A minibinder for the N-terminal domain of an ATP-dependent DNA ligase

An arginine on a loop, with a second arginine directly after it, is the landmark of this site on the target, an ATP-dependent DNA ligase N-terminal domain protein. The rest of the site combines further basic side chains with hydrophobic residues on strands and loops.

Target sequence: MPRFVVQEHHARRLHWDLRLEMDNVLKSWALPKGVPEKRGVKRLAIETEDHDLSYIDFEGRIPEGMYGAGEVKIWDSGEYELLERTENKIKFLAKGRKMNGEYVLIKTKVGWLLMKA

Starting binder, 93 residues: GLVELSDEVEFEADDDDDVIDKLDKYADKYKKKAKKIVKKKPKGDLFVDFNVKYTIKFKKDPSKKLIVKAKHYLFANSNTGDLDAYPHYTVVN

In the starting design, aspartates on the binder's helix pair with target Arg12 and Arg13. The binder's four strands lie against target residues including Pro32, Leu44, Ile46, Val110 and Leu113, while other binder aspartates meet target Lys33, Lys42 and Arg43.

Every structure and ranking here comes from prediction, and no affinity has been measured. Each mutant is made from, and compared with, the best design so far, called the parent sequence.

1. L74K/N77R ranks far worse than the starting design. Both edits lie on strand 3, where binder Leu74 has no lasting target contact and Asn77 hydrogen-bonds to the backbone of target Lys42. The mutant cannot be placed reliably on the target. Losing that bond, or adding positive charge near a basic surface, could be responsible.

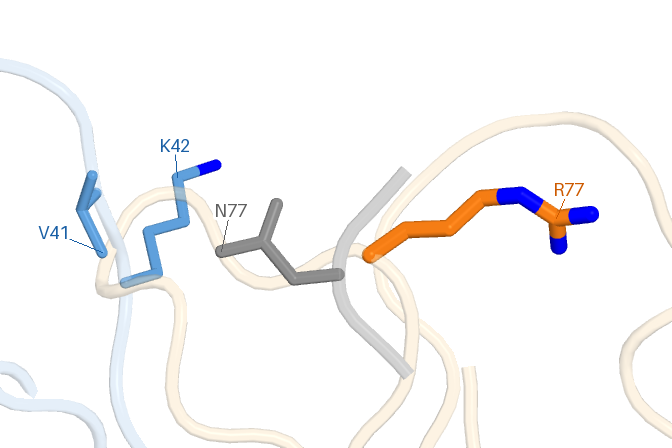
N77R laid onto the parent's pose near target Val41 and Lys42, with the old side chain gray, the new one orange and target residues blue. Here and below, any dashes link polar atoms that lie close in one sampled model; the discussion ignores those that don't recur across predictions.

2. Y73M/V91I gives a predicted loss. Binder Tyr73 on strand 3 rests against target Ile46, while Val91 on strand 4 only grazes target Met66. The mutant's binding geometry is uncertain, but a flexible methionine may cover Ile46 less well than a flat ring.

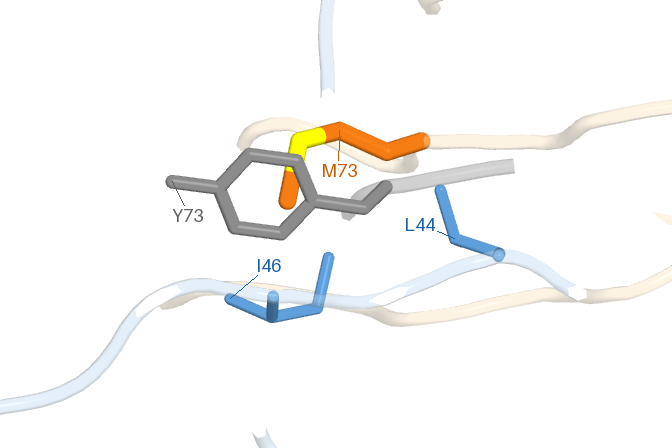
Y73M beside target Leu44 and Ile46.

3. With Y86V/Y89M, the predicted loss is large. On strand 4, binder Tyr86 lies against target Ala30, Pro32 and Ile46, and binder Tyr89 against target Tyr67. No dependable pose emerges. Removing both rings plausibly costs too much packing surface, although their shares cannot be separated.

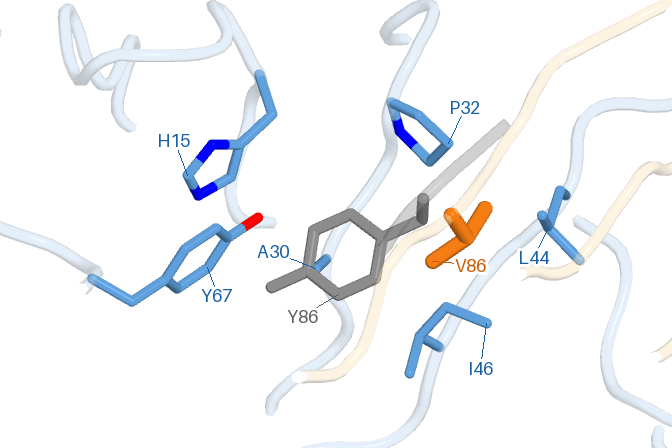
Y86V laid onto the parent's pose, among target residues including Ala30, Pro32 and Ile46.

4. K31E/Y86L ranks far better and becomes the parent sequence. Binder Leu86 keeps the tyrosine's contacts with target Pro32 and Ile46 and trades Ala30 for His15. On the helix, binder Lys31 has no persistent contact, whereas Glu31 brushes target Arg13. Leucine may fit this patch more closely, and glutamate may suit the positive surroundings. The gain comes even though binder Asp24 stops packing against target Arg12 and binder Asp84 loses its salt bridge to target Lys33.

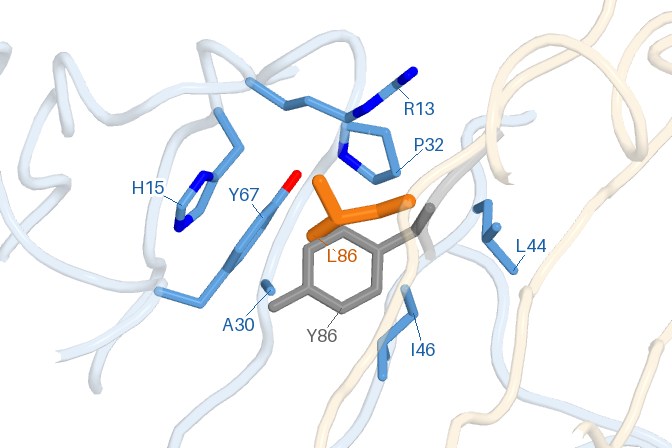
Y86L among target residues including His15, Ala30, Pro32 and Ile46.

5. E31D/Y89E brings a large predicted loss, with no trustworthy pose. One edit shortens binder Glu31, which only just reaches target Arg13. The other replaces the ring lying against target Tyr67 with a carboxylate. Lost aromatic packing is a likely cause, since mutant 3 also removes this tyrosine, but neither mutant isolates it.

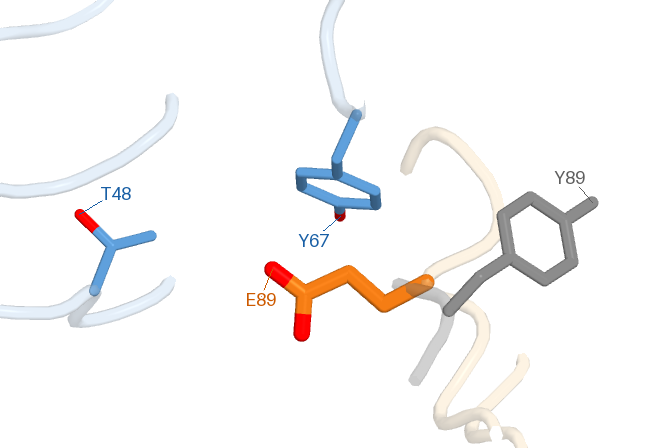
Y89E with target Thr48 and Tyr67.

6. L2I/I20Y is a predicted gain, and both edits are carried forward. On strand 1, binder Ile2 keeps the contact with target Val110 and adds Lys109. On the helix, Tyr20 retains the isoleucine's contact with target Arg12, reaches Met66 and Tyr67, and hydrogen-bonds to the Tyr67 backbone. Binder Glu4 also gains a salt bridge to target Lys109 and contact with Val110, while binder Tyr73 replaces Phe75 against target Leu44. Broader coverage may explain the gain, through either edit.

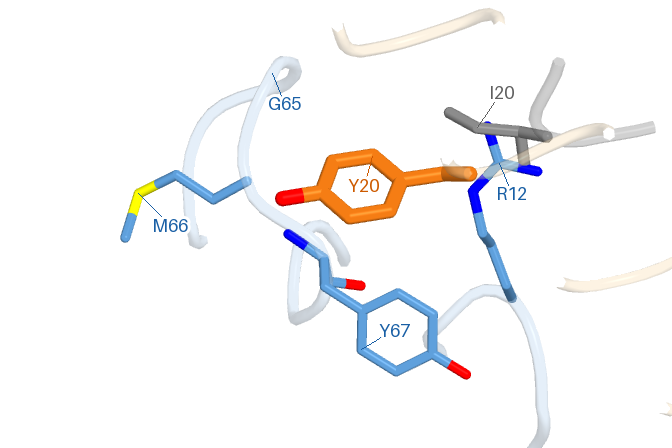
I20Y beside target Arg12, Gly65, Met66 and Tyr67.

7. The D21N/L86R mutant ranks far worse, and its position on the target is unresolved. Asparagine removes the charge with which binder Asp21, on the helix, pairs with target Arg12. Binder Leu86 sits among target Arg13, His15, Pro32 and Ile46, where an arginine would probably bury a positive charge close to another.

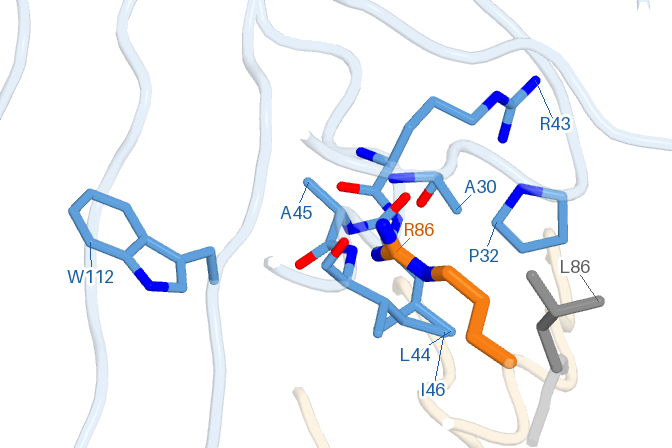
L86R laid onto the parent's pose, with target residues including Pro32, Leu44 and Ile46.

8. D16N/D49L ranks better and is the new parent sequence. Binder position 16, on the helix, has no stable target contact in either form. On strand 2, Leu49 lies against target Val110 just as Asp49 does. A hydrocarbon is a more natural neighbour for valine than a carboxylate, which is costly to strip of water, so D49L is the likelier contributor. Binder Glu4 meanwhile loses its salt bridge to target Lys109.

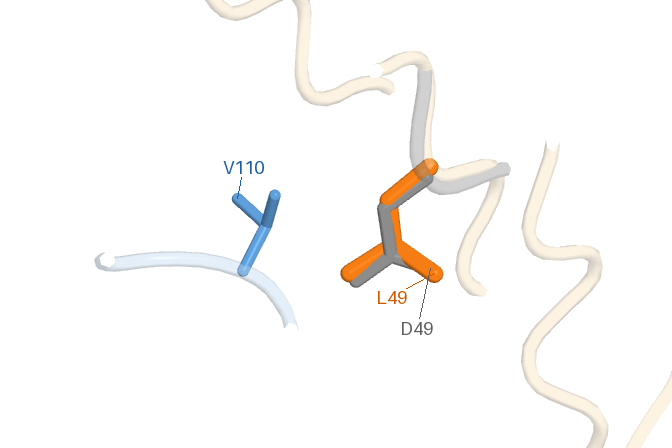
D49L next to target Val110.

9. For A27Q/L49F, the result is a large predicted loss. Binder Phe49 still meets target Val110, and Gln27 on the helix presses against target Arg13, which alanine only skims. The surroundings shift: binder Asp24 and Glu31 gain contacts with Arg13, but Pro87 leaves it, Asp24 loses its salt bridge to target Arg12, and Glu4 leaves Val110. Either larger side chain may be crowding the interface.

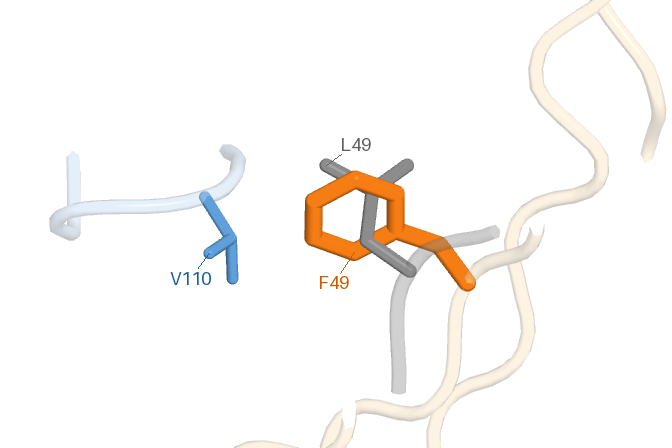
L49F next to target Val110.

10. Y20M/F75Y ranks about level, so the parent sequence stays. Binder Met20 still touches target Arg12 but gives up Tyr67, to which binder Tyr89 gains a backbone hydrogen bond. On strand 3, Tyr75 covers target Lys42, Leu44 and Leu113 as phenylalanine does. The added hydroxyl seems tolerated, and a ring at binder position 20 appears optional.

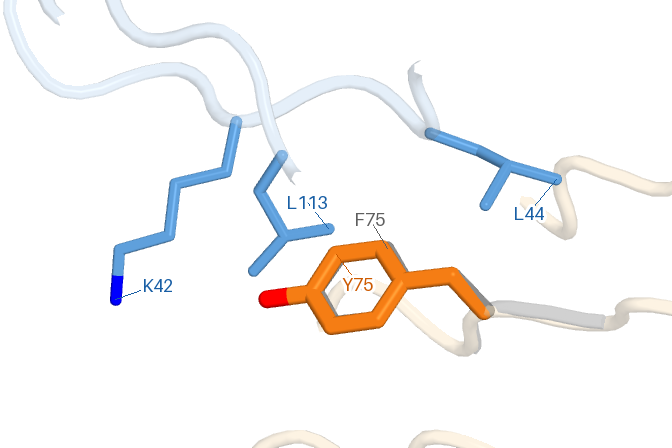
F75Y with target Lys42, Leu44 and Leu113.

11. D84I/L86S ranks worse. On strand 4, binder Ile84 keeps the aspartate's packing and adds target Pro32, but forfeits the salt bridge to target Arg43 and the hydrogen bond to the Leu44 backbone. Binder Ser86 retains only Pro32 of the leucine's partners. Binder Asp24 and Asp28 also lose polar links to target Arg13, as does Asp82 to Arg43. Both lost polar pairing and reduced packing could contribute.

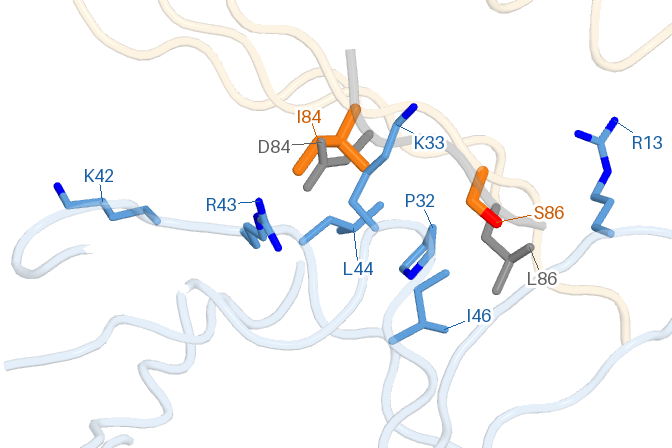
D84I/L86S among target residues including Arg13, Pro32, Arg43, Leu44 and Ile46.

12. D21P/F75I produces a large predicted loss. Binder Pro21 touches target Arg12 without the aspartate's salt bridge, and proline can distort a helix. Binder Ile75 keeps target Leu44 but no longer reaches Lys42 or Leu113. Elsewhere, binder Glu31 gains a salt bridge to target Arg13 and binder Asp82 loses one to target Arg43. Either edit could account for the drop.

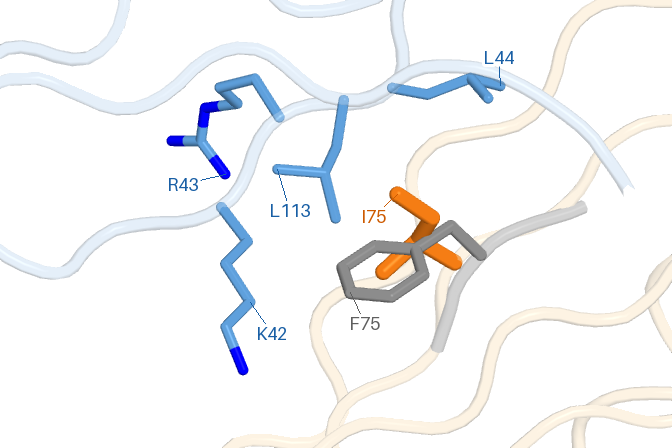
F75I with target Lys42, Arg43, Leu44 and Leu113.

13. D82N/L83F leaves the ranking essentially unchanged and is not kept. On strand 4, binder Asn82 loses the salt bridge to target Arg43, while Phe83, like leucine, only grazes target Lys33. That bridge seems dispensable, perhaps because binder Asp84 pairs with the same arginine.

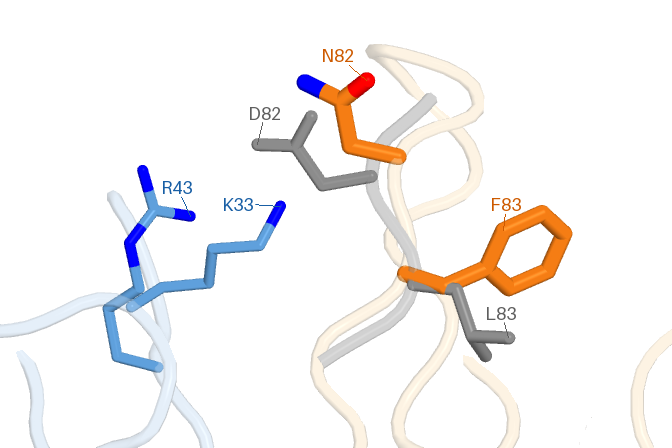
D82N/L83F beside target Lys33 and Arg43.

14. L49I/L83E roughly ties with the parent sequence, which is retained. Binder Ile49 preserves the contact with target Val110, and Glu83 remains at the fringe of target Lys33 without forming a salt bridge. As in mutant 9, binder Glu4 leaves Val110, Asp24 loses its bridge to target Arg12, and Glu31 gains one to target Arg13. Those shifts alone are therefore unlikely to explain that earlier loss.

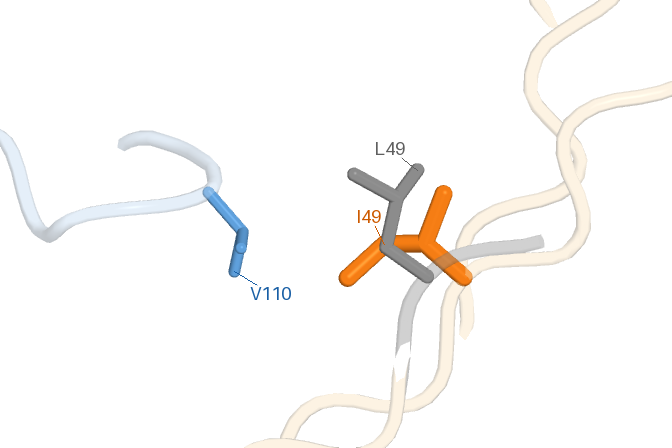
L49I next to target Val110.

15. Y20E/A85V is neither a predicted gain nor a loss, and is set aside. Binder Glu20 gives up target Tyr67 but adds a salt bridge to its contact with target Arg12, possibly an even exchange. On strand 4, binder Val85 touches target Pro32 and Leu44 as lightly as alanine does.

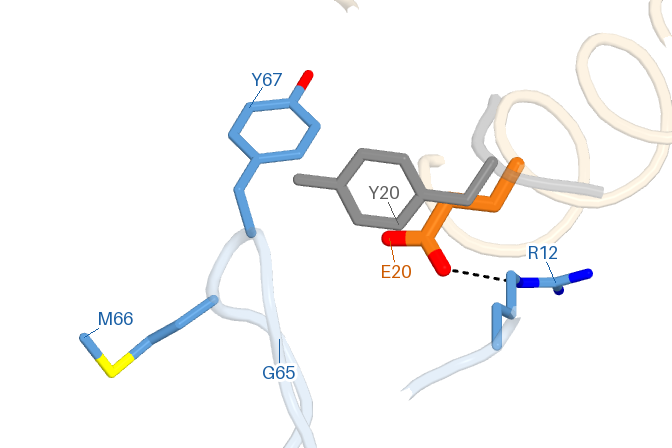
Y20E beside target Arg12, Gly65, Met66 and Tyr67.

16. With D21S/E31R, the design ranks worse. Binder Ser21 makes only slight contact with target Arg12 in place of a salt bridge, and binder Arg31 puts a positive charge near target Arg13, where the parent offers a negative one. Both edits plausibly spoil the charge match between the helix and this loop.

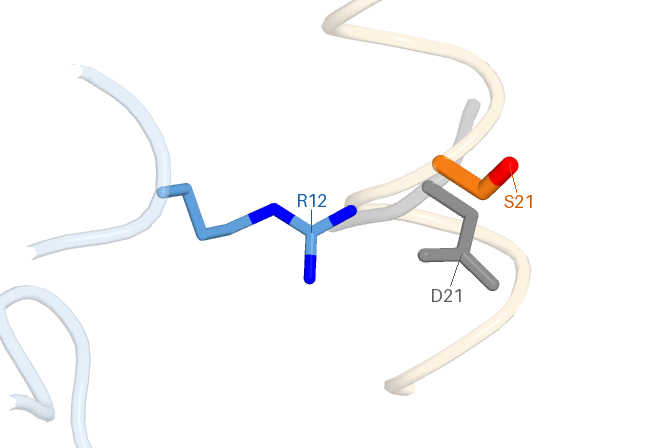
D21S beside target Arg12.

17. F75Y/L83Y ranks about the same and is not carried forward. Binder Tyr75 keeps target Lys42 and Leu113 but loses Leu44. Binder Tyr83 turns a glancing contact with target Lys33 into a backbone hydrogen bond, while binder Asp45, in a loop, loses its salt bridge to Lys42. These changes may offset one another.

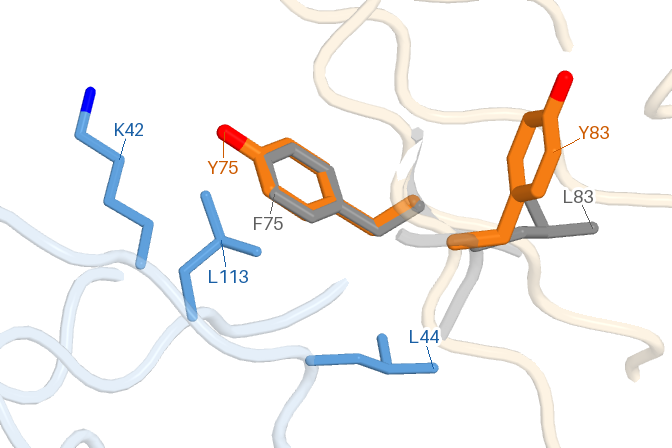
F75Y/L83Y with target Lys42, Leu44 and Leu113.

18. Y20W/D84I ranks far worse. Binder Trp20 keeps the tyrosine's partners, target Arg12 and Tyr67. Binder Ile84 again gains target Pro32 while losing the Arg43 salt bridge and the Leu44 backbone hydrogen bond, and binder Asp82 also parts from Arg43. The parallel with mutant 11 points toward D84I, although the contacts do not explain why this loss is larger.

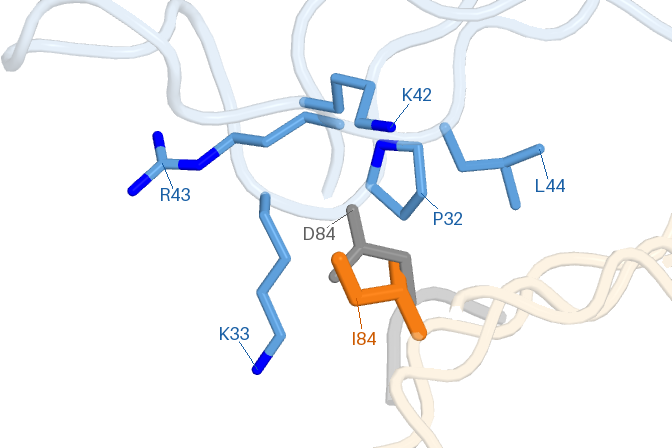
D84I among target Pro32, Lys33, Lys42, Arg43 and Leu44.

The best design overall is mutant 8, which carries L2I/D16N/I20Y/K31E/D49L/Y86L. It ranks far better than the starting design, and its interface is predicted with confidence.

Final sequence: GIVELSDEVEFEADDNDDVYDKLDKYADKYEKKAKKIVKKKPKGDLFVLFNVKYTIKFKKDPSKKLIVKAKHYLFANSNTGDLDALPHYTVVN

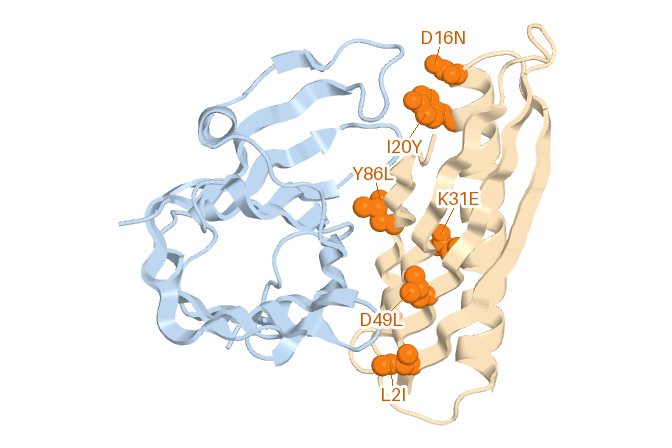
The whole final complex, with the target pale blue, the binder pale orange and the side chains that differ from the start as orange spheres.

The predictions favor a binder that sets acidic residues around a hydrophobic sheet face, though every mutant carries two edits and preferences at single positions remain inferences. On the helix, binder Asp21, Asp24 and Asp28 engage target Arg12 and Arg13, with Glu31 nearby. Binder Asp84 both pairs with target Arg43 and bonds to the Leu44 backbone, and binder Asp45 and Asn77 hold target Lys42.

For packing, the favored binder residues are leucine at 86, against target His15, Pro32 and Ile46, and leucine or isoleucine at 49, against target Val110. Binder Phe47, Tyr73 and phenylalanine or tyrosine at 75 cover the patch formed by target Leu44, Ile46 and Leu113, while binder Tyr89 meets target Tyr67. Binder position 20 accepts tyrosine, methionine or glutamate, and positions 82, 83 and 85 tolerate the edits tried.

The predictions argue against removing the binder's acids at 21 or 84, bringing positive charge toward the target's basic residues, replacing the rings at 73, 75 or 89 with non-aromatic side chains, enlarging 27 and 49 together, and placing a small or charged residue at 86.